# Side-chain changes in a minibinder for a DUF1877 family protein

The target was a DUF1877 family protein from Streptomyces.

Target sequence: MGQYYEYFAATAGTARGCAADGPTAAGLDAAELKWVDPVMMVSELCALVHGEHPGSGAAPETWLARFPITRLSVPGDAELTALHEDAAAALASVGDEQLVPLATAWADSEFWVTTEDPEELVEVVRQLRDTAVAASRPGRSLYAWWLG

Starting binder sequence: GIRVLRLIVSAQNRTVFLKIEAEDFTDDDAADIALALAKEFFGGDDESQDYYITILVKDKDTGLKMMYEVRIRLRISDDGDVTWTASYSVRELQ

All structures were predicted, and every binding outcome was computed from them rather than measured.

## The binder's sheet and helix

Round 1 made the mutation Y52F in the binder's third strand, and predicted binding was essentially unchanged from the starting design, which served as the reference. Tyr52 had rested against target Arg71. Phe52 kept that contact and also touched target Glu79, while a few contacts shifted elsewhere. The aromatic ring therefore seemed sufficient in this setting without its hydroxyl. The mutation was not carried forward.

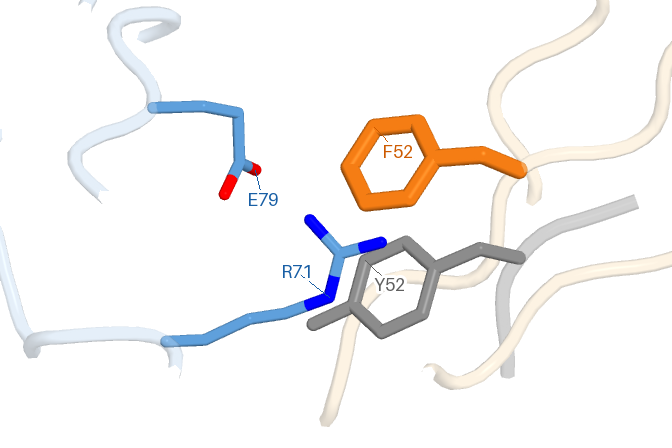
Y52F beside target Arg71 and Glu79, with the old side chain in gray, the new one in orange and target residues in blue. Here and below, any dashes link polar atoms that lie close in one sampled model; the text goes by what most predictions agree on, which may be fewer bonds.

In round 2, A31E in the binder's first helix ranked lower than the reference. Ala31 had no consistent contact with the target, yet the variant could not be placed on it with confidence. The contacts did not explain this result, although a larger, charged side chain may have disturbed the binder's own fold.

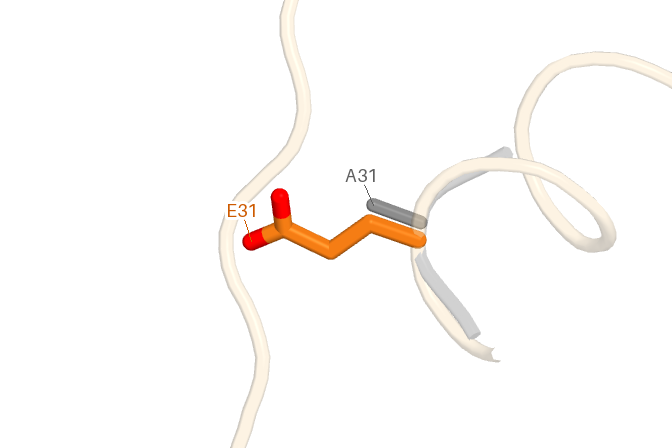
A31E, with no target residue near enough to be drawn.

Round 3 tested I8M in the first strand, and predicted affinity was far lower. Binder Ile8 had nestled against target Pro60, Glu61 and Phe111, whereas the variant had no reliable binding pose. Methionine is also hydrophobic, but it is longer, unbranched and more flexible, so this patch probably depended on the compact shape of isoleucine.

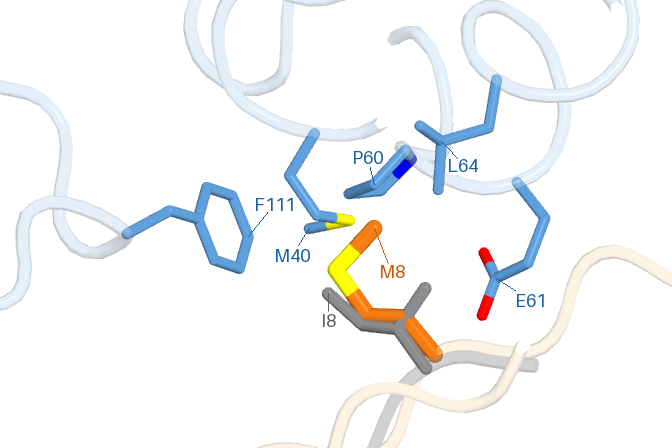
I8M among target Met40, Pro60, Glu61, Leu64 and Phe111.

With R71D in the fourth strand, the round 4 variant was predicted to bind much more weakly. Binder Arg71 had formed a salt bridge with target Glu79, and after the change the arrangement of the complex was uncertain. Aspartate shortened the side chain and reversed its charge, plausibly turning an attraction into a repulsion.

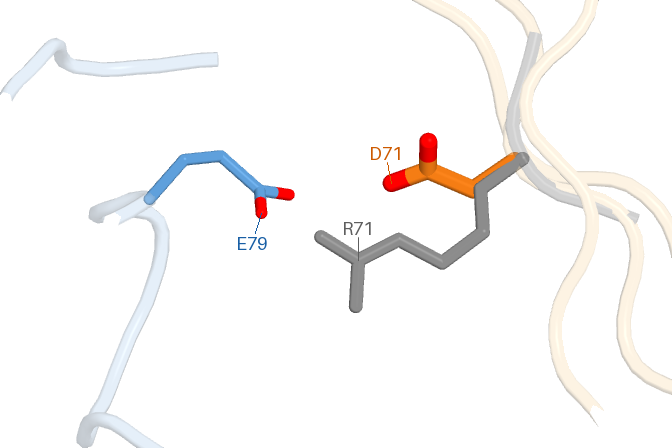
R71D laid onto the reference pose, with target Glu79.

Round 5 introduced R91Q in the fifth strand, which ranked about level with the reference. Binder Arg91 had touched target Gln3. Gln91 instead lay against target Gly2 and Trp35 and hydrogen-bonded to the Gly2 backbone, while binder Tyr52 picked up a contact with target Glu79. The exchange appeared to be an even one, and Arg91 stayed.

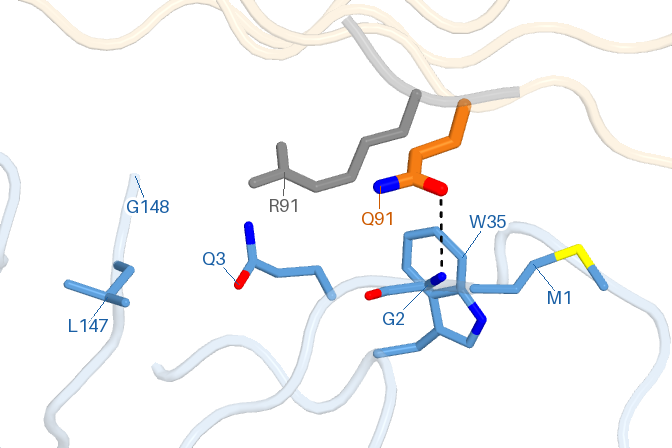
R91Q with target Met1, Gly2, Gln3, Trp35, Leu147 and Gly148.

## The first hairpin and the charged contacts

The round 6 mutation, R6I in the first strand, underperformed in silico by a wide margin. Binder Arg6 had lain along target Pro60 and Glu110 and formed a salt bridge with the latter. No dependable pose emerged for the variant. Isoleucine suits a β-strand, but it has neither the reach nor the charge to pair with a glutamate, which was the likely cost.

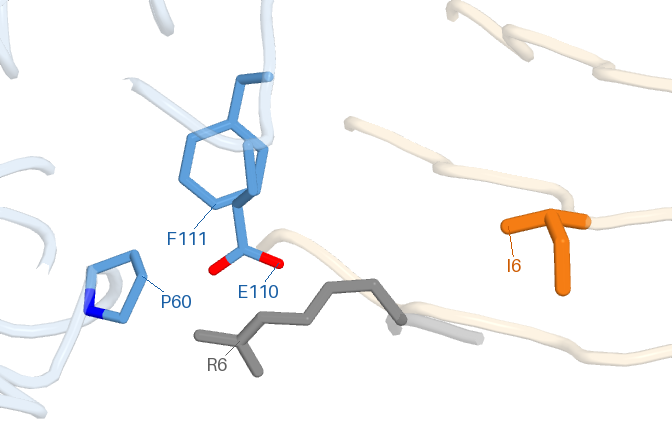
R6I superimposed on the reference pose, with target Pro60, Glu110 and Phe111.

Round 7 combined T15I+K19R in the second strand, and predicted binding was reduced. Binder Thr15 had only grazed target Val39 and Arg71, while binder Lys19 had donated a hydrogen bond to the backbone of target Glu110. The variant's placement was uncertain. Losing the threonine hydroxyl or fitting in a broader guanidinium group could each have been unfavorable, and the round did not separate the two.

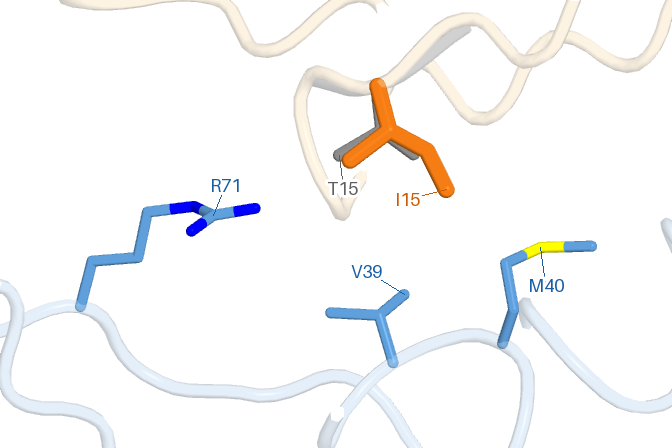
T15I near target Val39, Met40 and Arg71.

N13I, in the loop joining the first two strands, ranked far lower in round 8. Binder Asn13 had touched target Val39 and hydrogen-bonded to the backbone of target Ile69. An isoleucine side chain cannot make that bond, and its branching is often awkward in tight turns. Either effect might explain why the variant lacked a well-defined pose.

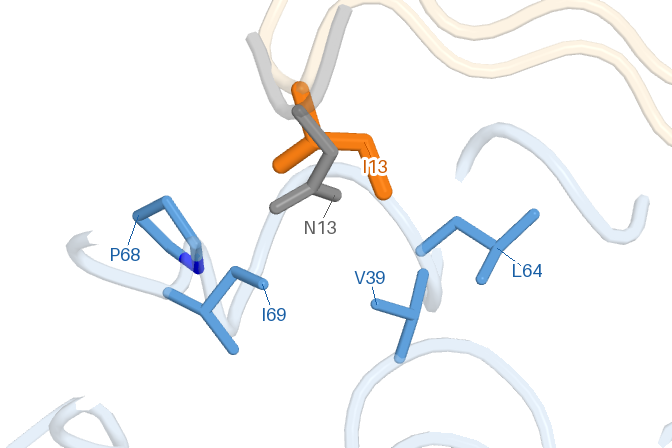
N13I with target Val39, Leu64, Pro68 and Ile69.

Round 9 returned to the fourth strand with R71Q, for which predicted affinity was much lower. Neutral glutamine could not reproduce the salt bridge from binder Arg71 to target Glu79, and the complex was not confidently modelled. Since both glutamine and aspartate fared poorly, repulsion alone was an inadequate explanation. The position more likely needed the charge or reach of arginine.

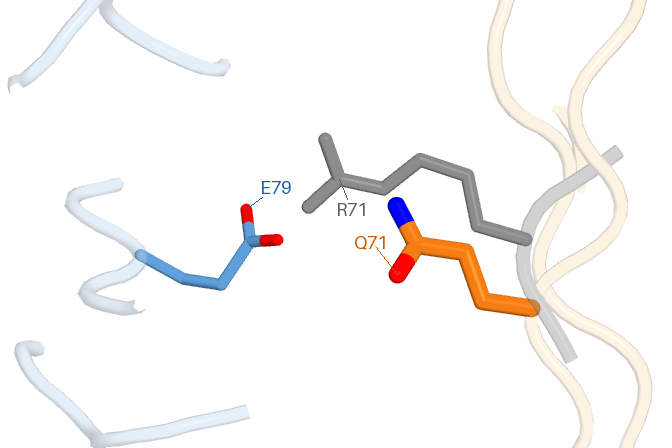
R71Q beside target Glu79.

In round 10, S10Y in the first strand sharply reduced predicted binding. Binder Ser10 had sat against target Leu64, but the tyrosine variant found no clear position on the target. A large ring probably could not fit where the small serine had allowed the two surfaces to approach.

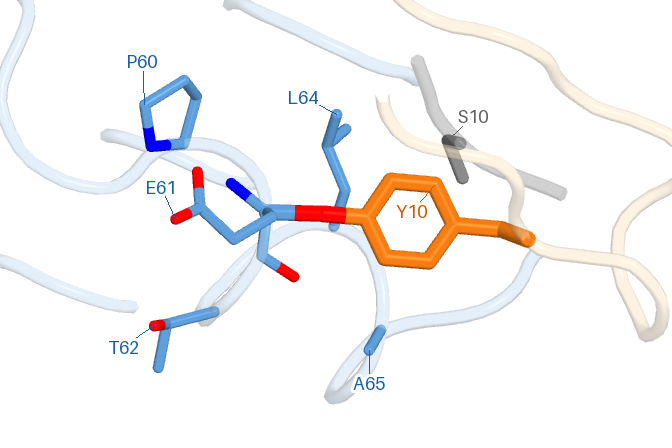
S10Y with target Pro60, Glu61, Thr62, Leu64 and Ala65.

Round 11 made the pair R6H+Q94N, in the first strand and at the C-terminus, and the variant ranked far lower. Its pose was unreliable. Histidine, short and mostly uncharged, was unlikely to preserve the salt bridge from binder Arg6 to target Glu110, whereas binder Gln94 had merely brushed target Thr114. The result was consistent with R6I, though neither mutation was tested alone. The starting design remained the reference.

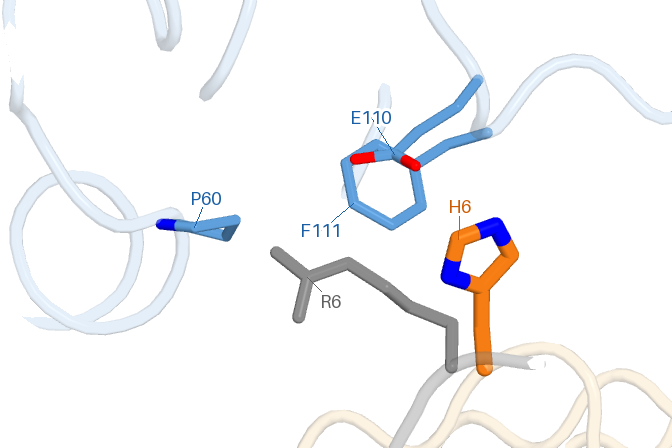
R6H next to target Pro60, Glu110 and Phe111.

## The fifth strand and the middle of the sheet

Round 12 placed S89N in the fifth strand, and predicted affinity was far higher. Binder Ser89 had made only glancing contact with Gly148, the last residue of the target sequence. Asn89 formed a hydrogen bond to its backbone, suggesting that the longer side chain spanned a gap that serine could not. This variant became the reference.

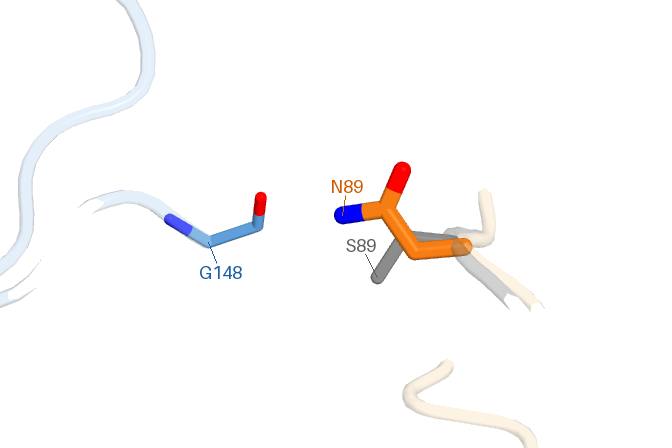
S89N beside target Gly148.

Adding T54Q in the third strand, in round 13, improved predicted binding. Binder Thr54 had made no regular contact, whereas Gln54 just reached target Asp37 and Met40. Elsewhere, binder Thr15 gained a hydrogen bond to target Arg71, and binder Asn13 and Lys65 settled against target Pro68 and Val113, respectively. Binder Arg6 lost its contact with target Pro60. The benefit may have come from both the longer polar side chain and these adjustments. The new reference carried T54Q+S89N.

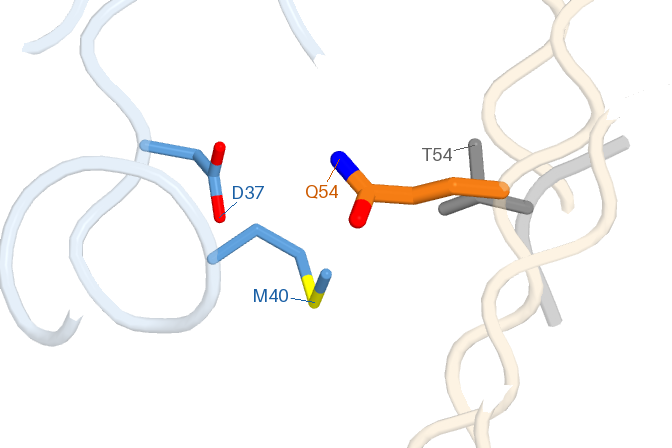
T54Q with target Asp37 and Met40.

In round 14, R91M in the fifth strand underperformed that reference in silico. Binder Arg91 by then had no persistent target contact. Met91 leaned on target Trp35, and binder Arg6 regained its contact with target Pro60, so the contacts did not account for the decline. Loss of charge alone was also a doubtful cause, because glutamine had been tolerated here in the starting design. Arg91 was kept.

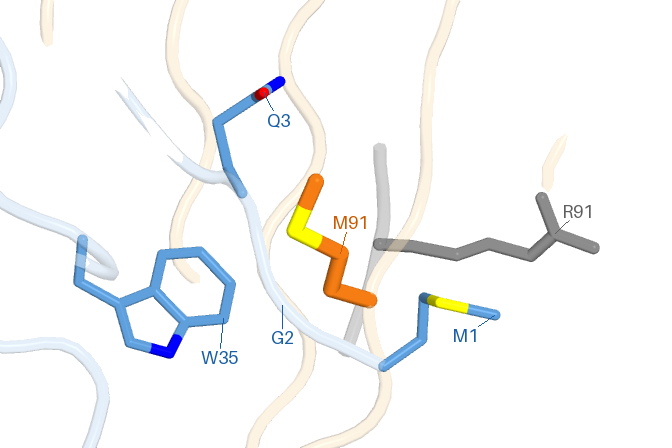
R91M with target Met1, Gly2, Gln3 and Trp35.

The round 15 variant, with F17V in the second strand, was predicted to bind far more weakly. Binder Phe17 had contacted both Met40 and Phe111 of the target, but Val17 reached only Met40. Binder Ile8 gained a contact with that methionine, while binder Asn13 lost its packing against target Val39. Valine was apparently too small to fill the space between two hydrophobic partners, and Phe17 was retained.

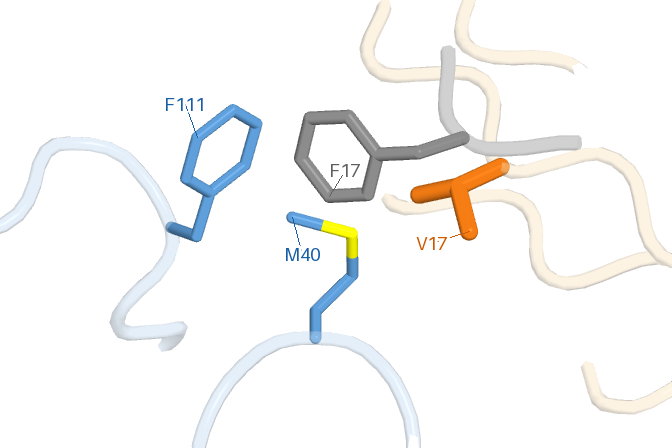
F17V with target Met40 and Phe111.

Round 16 introduced E69Y+L93E, in the fourth strand and the C-terminal tail, and the variant ranked far higher than the reference. Binder Glu69 had hydrogen-bonded to target Tyr5, whereas Tyr69 lay against target Trp35. Binder Leu93 had no stable contact in the reference, and Glu93 met target Thr114.

Other contacts moved as well. Binder Gln12 shifted from target Ala65 to Pro68, and binder Thr15 exchanged its hydrogen bond to target Arg71 for contact with Met40. Binder Arg6 lost its packing against target Glu110 but kept the salt bridge, and binder Asp50 came near the like charge of target Glu79. Pairing two aromatic rings may have helped, as may putting a polar residue in the tail, but neither mutation could be credited separately. Both were kept.

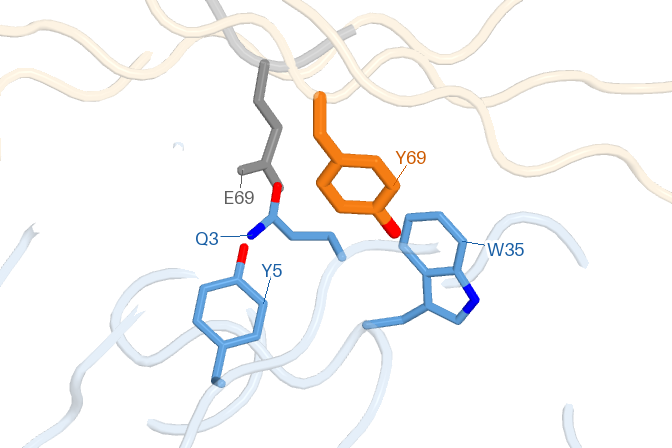
E69Y with target Gln3, Tyr5 and Trp35.

## The interface as a whole

The highest-ranked design carried T54Q+E69Y+S89N+L93E and was predicted to bind far more tightly than the starting design.

Final binder sequence: GIRVLRLIVSAQNRTVFLKIEAEDFTDDDAADIALALAKEFFGGDDESQDYYIQILVKDKDTGLKMMYYVRIRLRISDDGDVTWTASYNVREEQ

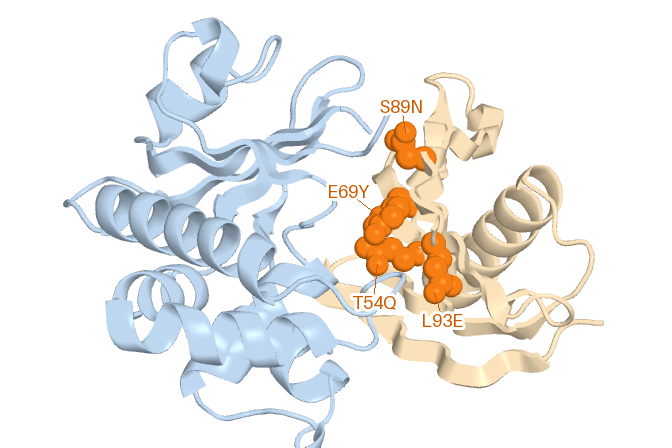
The final complex, with the target in pale blue, the binder in pale orange and the side chains that differ from the start as orange spheres.

The predictions favored a binder sheet with closely fitted side chains facing the target's hydrophobic surface. That meant a branched Ile8 against target Pro60 and Phe111, an aromatic Phe17 across target Met40 and Phe111, and a small Ser10 beside target Leu64. They also favored aromatic Tyr69 on target Trp35 together with polar Glu93 by target Thr114, a combination tested only as a pair.

Around this packing, the models preferred polar side chains long enough to reach their partners. In the final complex, binder Arg6 formed a salt bridge with target Glu110, while binder Arg71, initially paired with target Glu79, joined binder Arg73 at target Asp77. The binder's amides supplied hydrogen bonds: Asn13 to the backbone of target Leu64 and Ile69, Gln54 to target Asp37, and Asn89 to target Gln3 in place of its earlier partner, Gly148.

The predictions argued against removing the binder's arginines at positions 6 and 71, enlarging Ser10, shrinking Phe17, or replacing Ile8 with methionine or Asn13 with isoleucine. A31E, R91M and T15I+K19R carried smaller but clear penalties. Added hydrophobic contact did not by itself ensure higher predicted affinity, and the favored designs kept fitted nonpolar groups on the hydrophobic patches, arginines opposite the acidic residues, and amides within reach of hydrogen-bonding partners.